User: The site on this bacterial elongation factor EFG domain-containing protein mixes greasy side chains with polar groups and loop backbone. How can a minibinder cover the former without stranding the latter away from water?

The target sequence is: MKLSVVTPDEYFGTVSGDIASRRGHIVDSELRGVVRVITAEVPLSEMFGYTTVLRSMTQGRATSSMEPAEYRVMPDSLKDAVLADV

The 92-residue starting binder is: SYLWHRKAVRILDVFLRILDKNAGYYPPDLVRFVRNNVRRIRKMAADPSYSEKEILNSGDRFLRDLGKLIKGTEDEDAKELAIFAVGYVYQL

Predicted complex (target, then binder):
């Protein structure tokens, strides 16, 4: 599962540590102004409940997006859920 | 092949177990919809009379129906579960 997180930079350490605890690997991180953009690969089974945990760790200030590592053509009705902006 | 069907059953069983362990994060109606569809596909995958193509098509139908069910939602947990359903179906 490819994970992208946009968070205020002050939460970078907390978000990074949580990703590592899920057996995740940070592929890239970039500071864009006051926010940090983190790209990671995390096992699908470790991602359940992630939105709730991310919200708690970042006081509701972070967003995430997720996509499968392998591609197949995605139904149009699911594109909004999967391609939601970070 | 027979090995493909065994792998498909294993993937769907993993999904069902993890879904049930984490059901509290998600709307109950959505969990029930996902569980019912995954069980149906798993039953097809366990039945040797169904081809790989038929099982994959059933998975694609499930994803389309799921997308329709949650279309326009702002519930981030519902979107999360939908993404996970995509992830497991794409492992087939």

Advisor: It has to match both shape and chemistry, which we can examine one replacement at a time. Each step is compared with the parent, the best design so far. All structures and outcomes here are computed, not measured, and real binding may differ.

User: The starting design has no confident pose, so binder F84, in helix 4, has no reliable contacts. Does F84->L compromise binding?

Advisor: No, it's a large predicted improvement, and it becomes the parent. L84 packs against target L44, M47 and F48. Leucine probably fits this hydrophobic patch more easily than a rigid ring does.

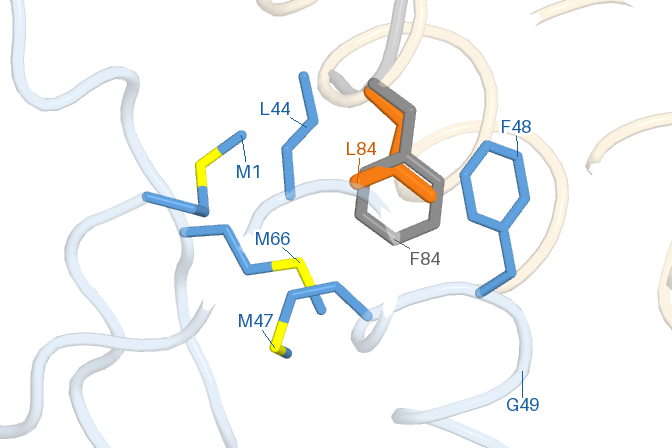
F84->L near target L44, M47 and F48, with the old side chain gray, the new one orange and target residues blue. Each close-up shows one of several predicted models, with close polar atoms joined by dashes; the text follows the consensus of the predictions, so the two can differ.

User: Binder I18, in helix 1, rests on target S45 and F48. Any binding benefit from I18->L?

Advisor: Yes, a predicted benefit, and it is carried forward. L18 has the same partners. Elsewhere, binder V86 gains target P68, while binder K79 loses target V82 and binder L84 loses target L44. The contacts give no clear explanation, though leucine generally suits a helix better.

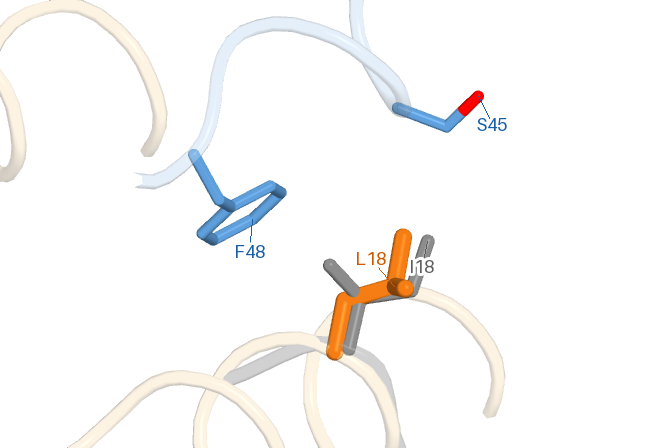
I18->L beside target S45 and F48.

User: Binder Y25, also in helix 1, lies against target G49 and T52. Choose one label for Y25->L: beneficial, detrimental, or neutral.

Advisor: Detrimental, in the prediction. L25 only grazes G49 and loses T52, and binder V86 leaves target P68. Leucine may be too short to cover the surface that tyrosine does.

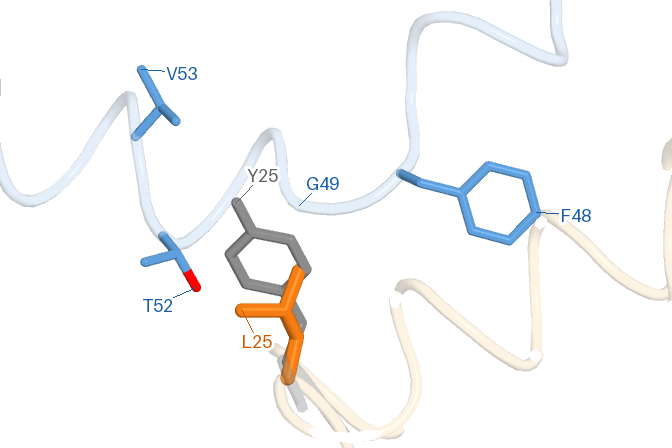
Y25->L with target F48, G49, T52 and V53.

User: Binder N22, in the same helix, contacts target F48. Does N22->E compromise binding relative to the parent?

Advisor: Yes, it is expected to. E22 still meets F48, so the cost may come from placing a negative charge beside a nonpolar ring.

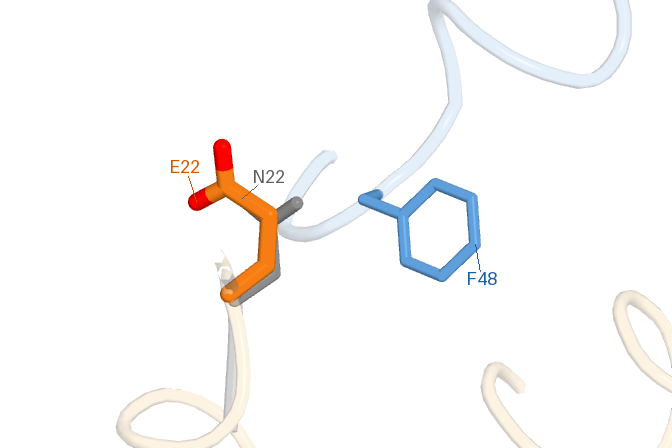
N22->E next to target F48.

User: Binder E76, in helix 4, just brushes target T51. Any benefit from E76->D?

Advisor: No predicted benefit, no harm, so the parent stands. D76 brushes T51 too. With the charge preserved and so little contact, length seems to matter little.

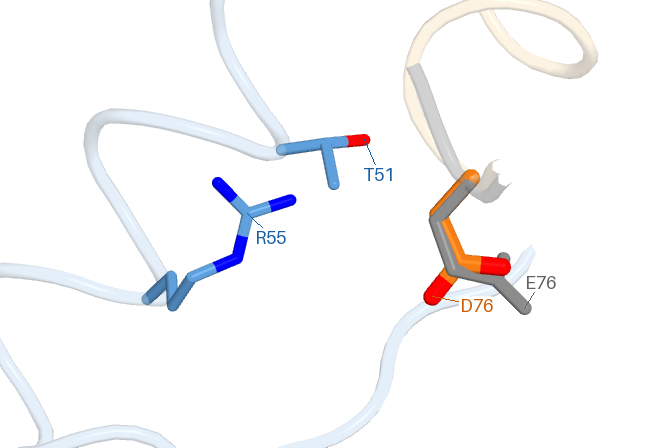
E76->D near target T51 and R55.

User: Binder I83, in helix 4, sits on target M1, M66 and P68. Is I83->L beneficial, detrimental, or neutral?

Advisor: Neutral, as modelled, and I83 stays. L83 keeps M66 but trades M1 and P68 for target V82. One hydrophobic arrangement appears to substitute for another.

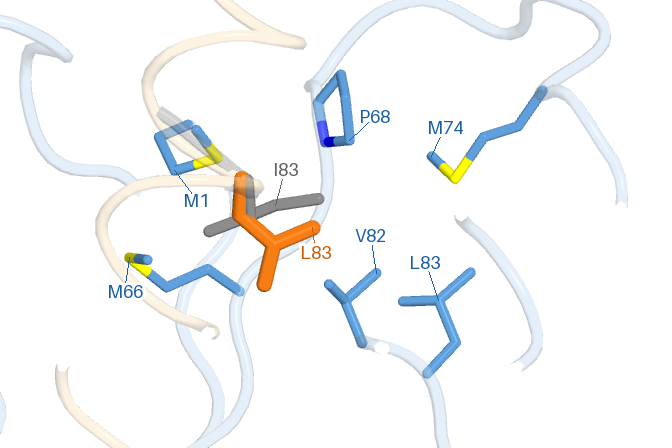
Binder I83->L among target M1, M66, P68 and V82.

User: Binder L84 now packs against target M47 and F48. Does L84->N compromise binding?

Advisor: Yes, the prediction is weaker binding. N84 contacts target L44 and F48 but loses M47. Asparagine is close to leucine in size, but its amide is probably costly to bury among nonpolar side chains.

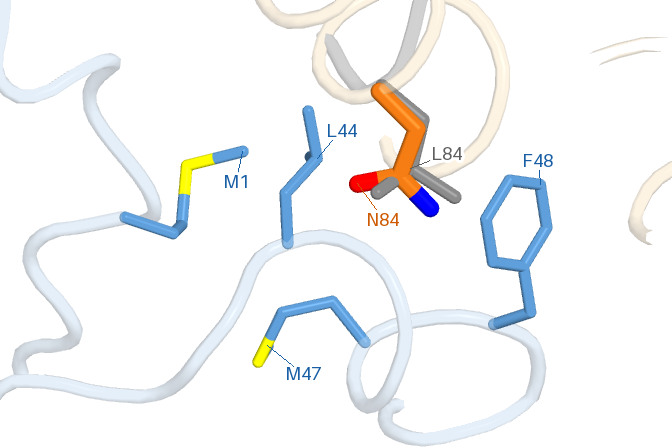
L84->N facing target L44, M47 and F48.

User: Binder D77, in helix 4, hydrogen-bonds to target T52 and forms a salt bridge with target R55. Any benefit from D77->E?

Advisor: Neither benefit nor harm is expected, and D77 remains. E77 preserves both interactions, though binder V86 loses target P68. Either acid can apparently reach these partners.

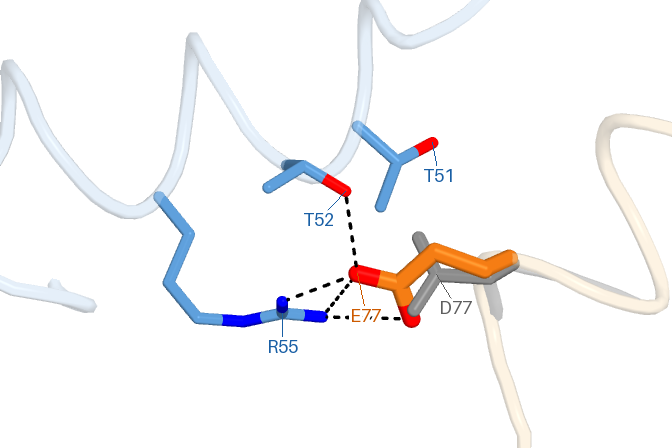
D77->E with target T51, T52 and R55.

User: Binder E80, in helix 4, hydrogen-bonds to the backbone of target G49, Y50 and T51 and to the T51 side chain, and packs against target G49 and M66. Which label fits E80->D: beneficial, detrimental, or neutral?

Advisor: Detrimental, by a large predicted margin. D80 keeps a hydrogen bond to T51 and contact with M66, but the backbone bonds vanish. Binder L84 regains target L44, while binder V86 loses target P68. The charge is unchanged, so the likely problem is reach: aspartate is one carbon shorter.

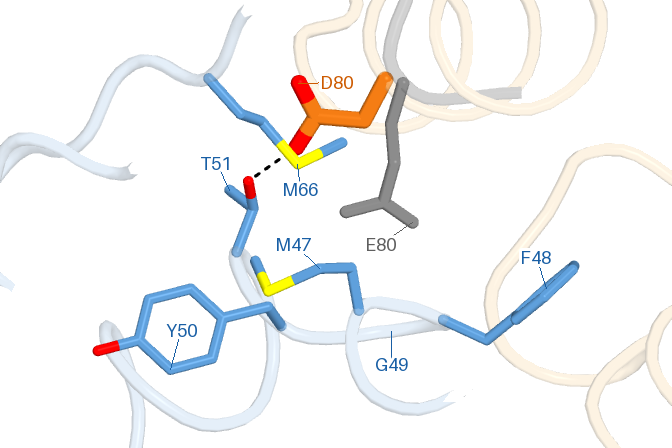
E80->D beside target G49, Y50, T51 and M66.

User: Binder V86, in helix 4, nestles against target P68, M74 and L78. Does V86->H compromise binding?

Advisor: Yes, in the model it does. The pose shifts, leaving H86 with only a glancing contact to P68. Binder Y88 gains a hydrogen bond to the backbone of target S45, but binder D77 loses its bond to target T52. The larger, more polar ring may not fit this greasy spot.

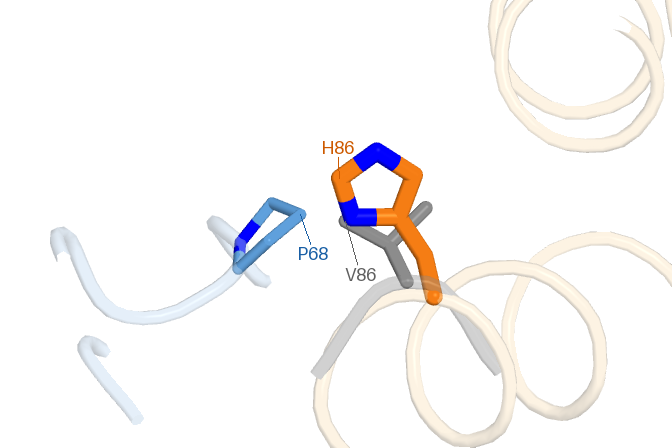
V86->H near target P68, with the old binder laid onto the new pose.

User: Binder E80 bonds to target G49, Y50 and T51 and leans on target M66. Any benefit from E80->I?

Advisor: None. It's a large predicted liability. The design has no confident pose, so no new contacts can be described. Isoleucine's side chain cannot hydrogen-bond, which presumably removes an anchor.

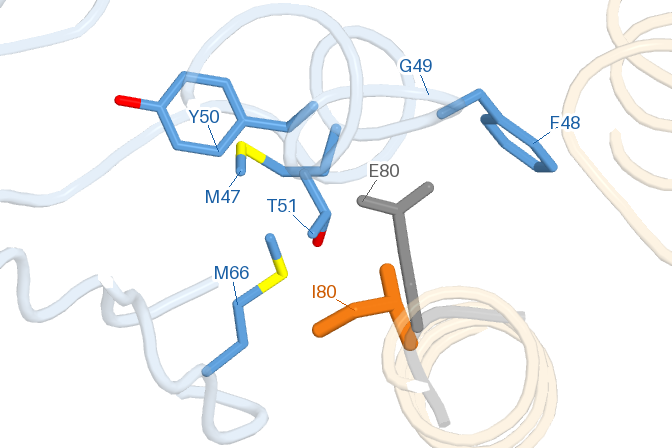
E80->I with target G49, Y50, T51 and M66.

User: Binder Y25 covers target G49 and T52. Choose a label for Y25->N: beneficial, detrimental, or neutral.

Advisor: Detrimental, the model suggests. N25 retains G49 but loses T52. Like leucine, it may be too short, and being polar does not rescue it.

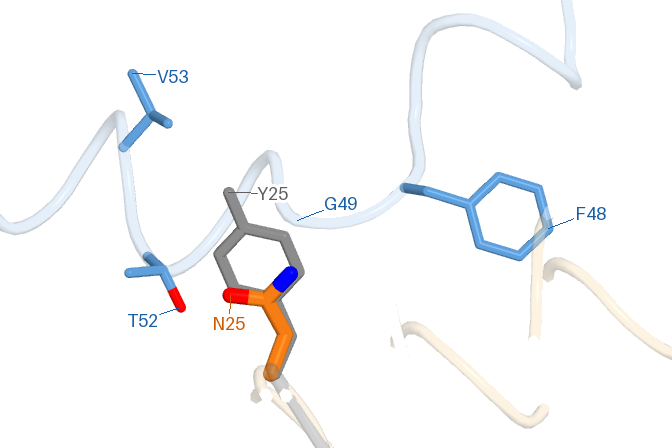
Y25->N near target G49 and T52.

User: Binder D60, in helix 3, makes only faint contact with target P75. Does D60->W compromise binding?

Advisor: No, it's a computed improvement, and this is the new parent. The pose shifts, W60 packs against target M74 and L78, and binder V86 loses target P68. The broad indole ring likely covers hydrophobic surface that a short acid cannot use.

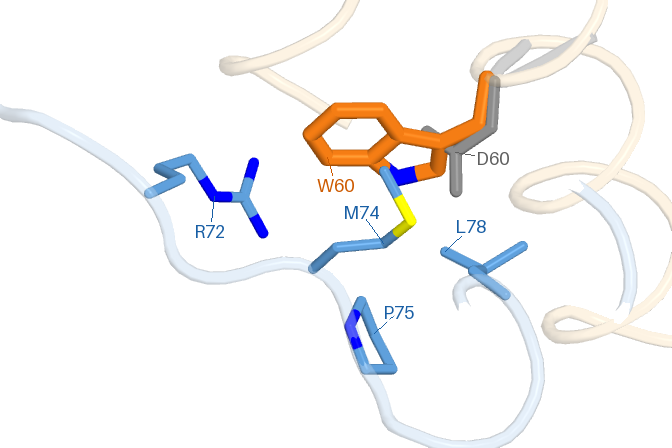
D60->W near target M74, P75 and L78, with the old binder laid onto the new pose.

User: In this parent, binder E76 still only skims target T51. Any benefit from E76->D now?

Advisor: No benefit and no harm are predicted, so E76 stays. D76 skims T51 as well, and the position still looks peripheral.

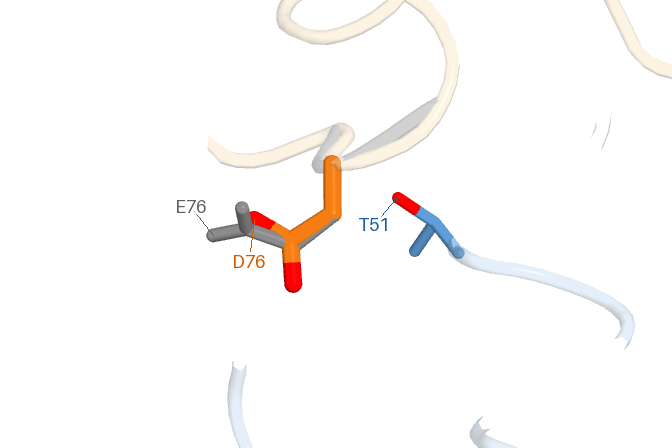
E76->D beside target T51.

User: Binder E80 retains its bonds to target G49, Y50 and T51 and its packing on target G49 and M66. Is E80->M beneficial, detrimental, or neutral?

Advisor: Detrimental, with a large expected loss. M80 rests on T51 and M66 without hydrogen bonds. Binder Y26 also loses target F48, and binder Y90 loses its packing and backbone hydrogen bond with target R72. Length without the carboxylate seems insufficient to hold the interface in place.

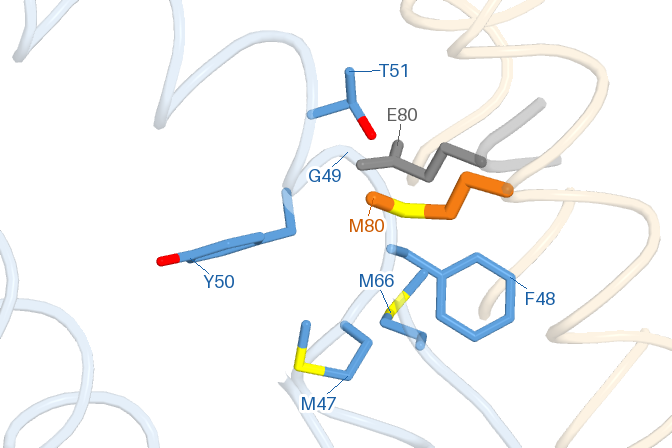
E80->M among target G49, Y50, T51 and M66.

User: Binder Y25 still lies across target G49 and T52. Does Y25->W compromise binding?

Advisor: Yes, it is predicted to. W25 keeps both partners and adds target V53, so the contacts do not explain the loss. Since smaller and larger residues both fare worse, tyrosine's particular shape or its hydroxyl may matter.

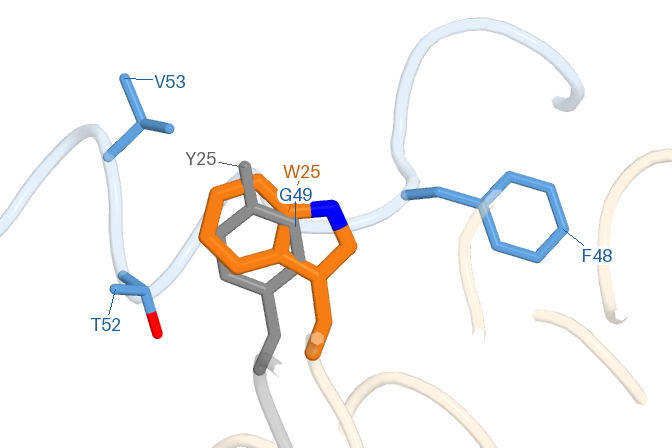
Y25->W with target G49, T52 and V53.

User: Binder G87, in helix 4, is barely in contact with target L44. Any benefit from G87->D?

Advisor: None. The model makes it a major liability. D87 presses against target L44 and P68, and binder L84 regains L44. Despite the added contact, a carboxylate probably crowds this nonpolar space and loses its water. This step cannot separate size from charge.

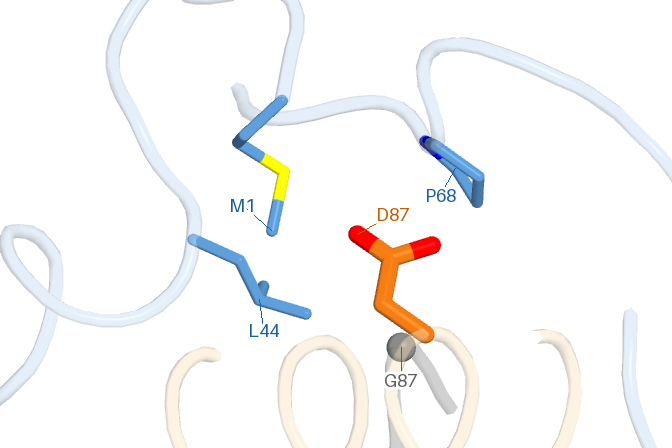
G87->D near target M1, L44 and P68.

User: Binder E80 holds the backbone of target G49, Y50 and T51, bonds to the T51 side chain and touches target M66. Choose one label for E80->Q: beneficial, detrimental, or neutral.

Advisor: Detrimental by prediction, though less severely than the other replacements here. Q80 keeps M66 but bonds to the backbone of target M47 instead, and binder Y26 loses target F48. Glutamine has the length, but swaps an accepting oxygen for a donating NH2. This suggests that the site needs both glutamate's reach and its carboxylate.

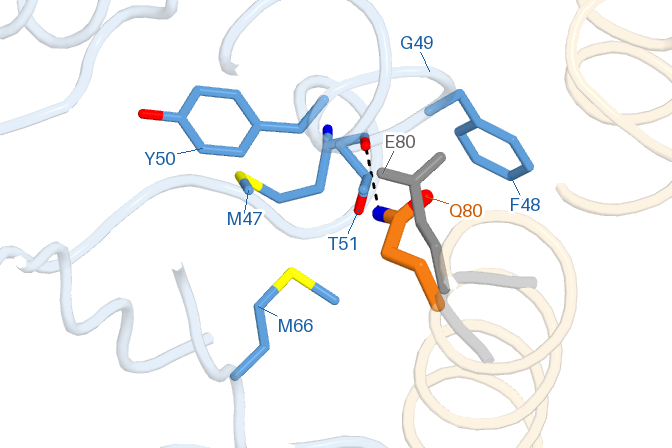
E80->Q near target M47, G49, Y50 and T51, with the old binder laid onto the new pose.

User: Which design is best overall?

Advisor: The one carrying F84->L + I18->L + D60->W. It is predicted to bind far better than the start, with a confident interface.

Its sequence is: SYLWHRKAVRILDVFLRLLDKNAGYYPPDLVRFVRNNVRRIRKMAADPSYSEKEILNSGWRFLRDLGKLIKGTEDEDAKELAILAVGYVYQL

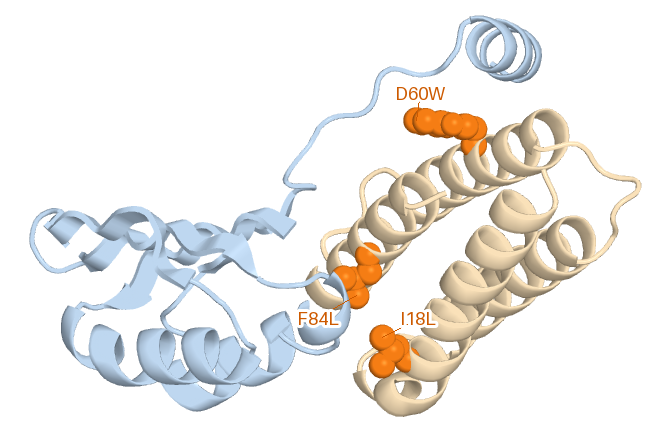
The whole final complex, with the target pale blue, the binder pale orange and side chains that differ from the start as orange spheres.

User: What does this target want from a binder?

Advisor: The predictions favor a precise polar anchor surrounded by fitted nonpolar packing. The anchor is glutamate at binder position 80, bonding to the backbone of target G49, Y50 and T51. Nearby, either acid at binder 77 pairs with target T52 and R55.

Target F48 is the hub of the packing, met by binder F15, L18, N22, Y26, L84 and Y88. Leucine is favored at binder 18 and 84, and tyrosine at 25, over target G49 and T52. Tryptophan at binder 60 covers target M74 and L78, while isoleucine or leucine at 83 rests on target M66. Binder Y26 also bonds to the backbone of target G49, and binder Y90 meets target P68 and R72, though F15, Y26, Y88 and Y90 are untested by replacement.

In the binder, the predictions argue against shortening or neutralizing E80, putting an acid at 22 or 87, using asparagine or phenylalanine at 84 or histidine at 86, and making Y25 smaller or larger. They favor contacts that suit the target's shape and chemistry over simply adding more.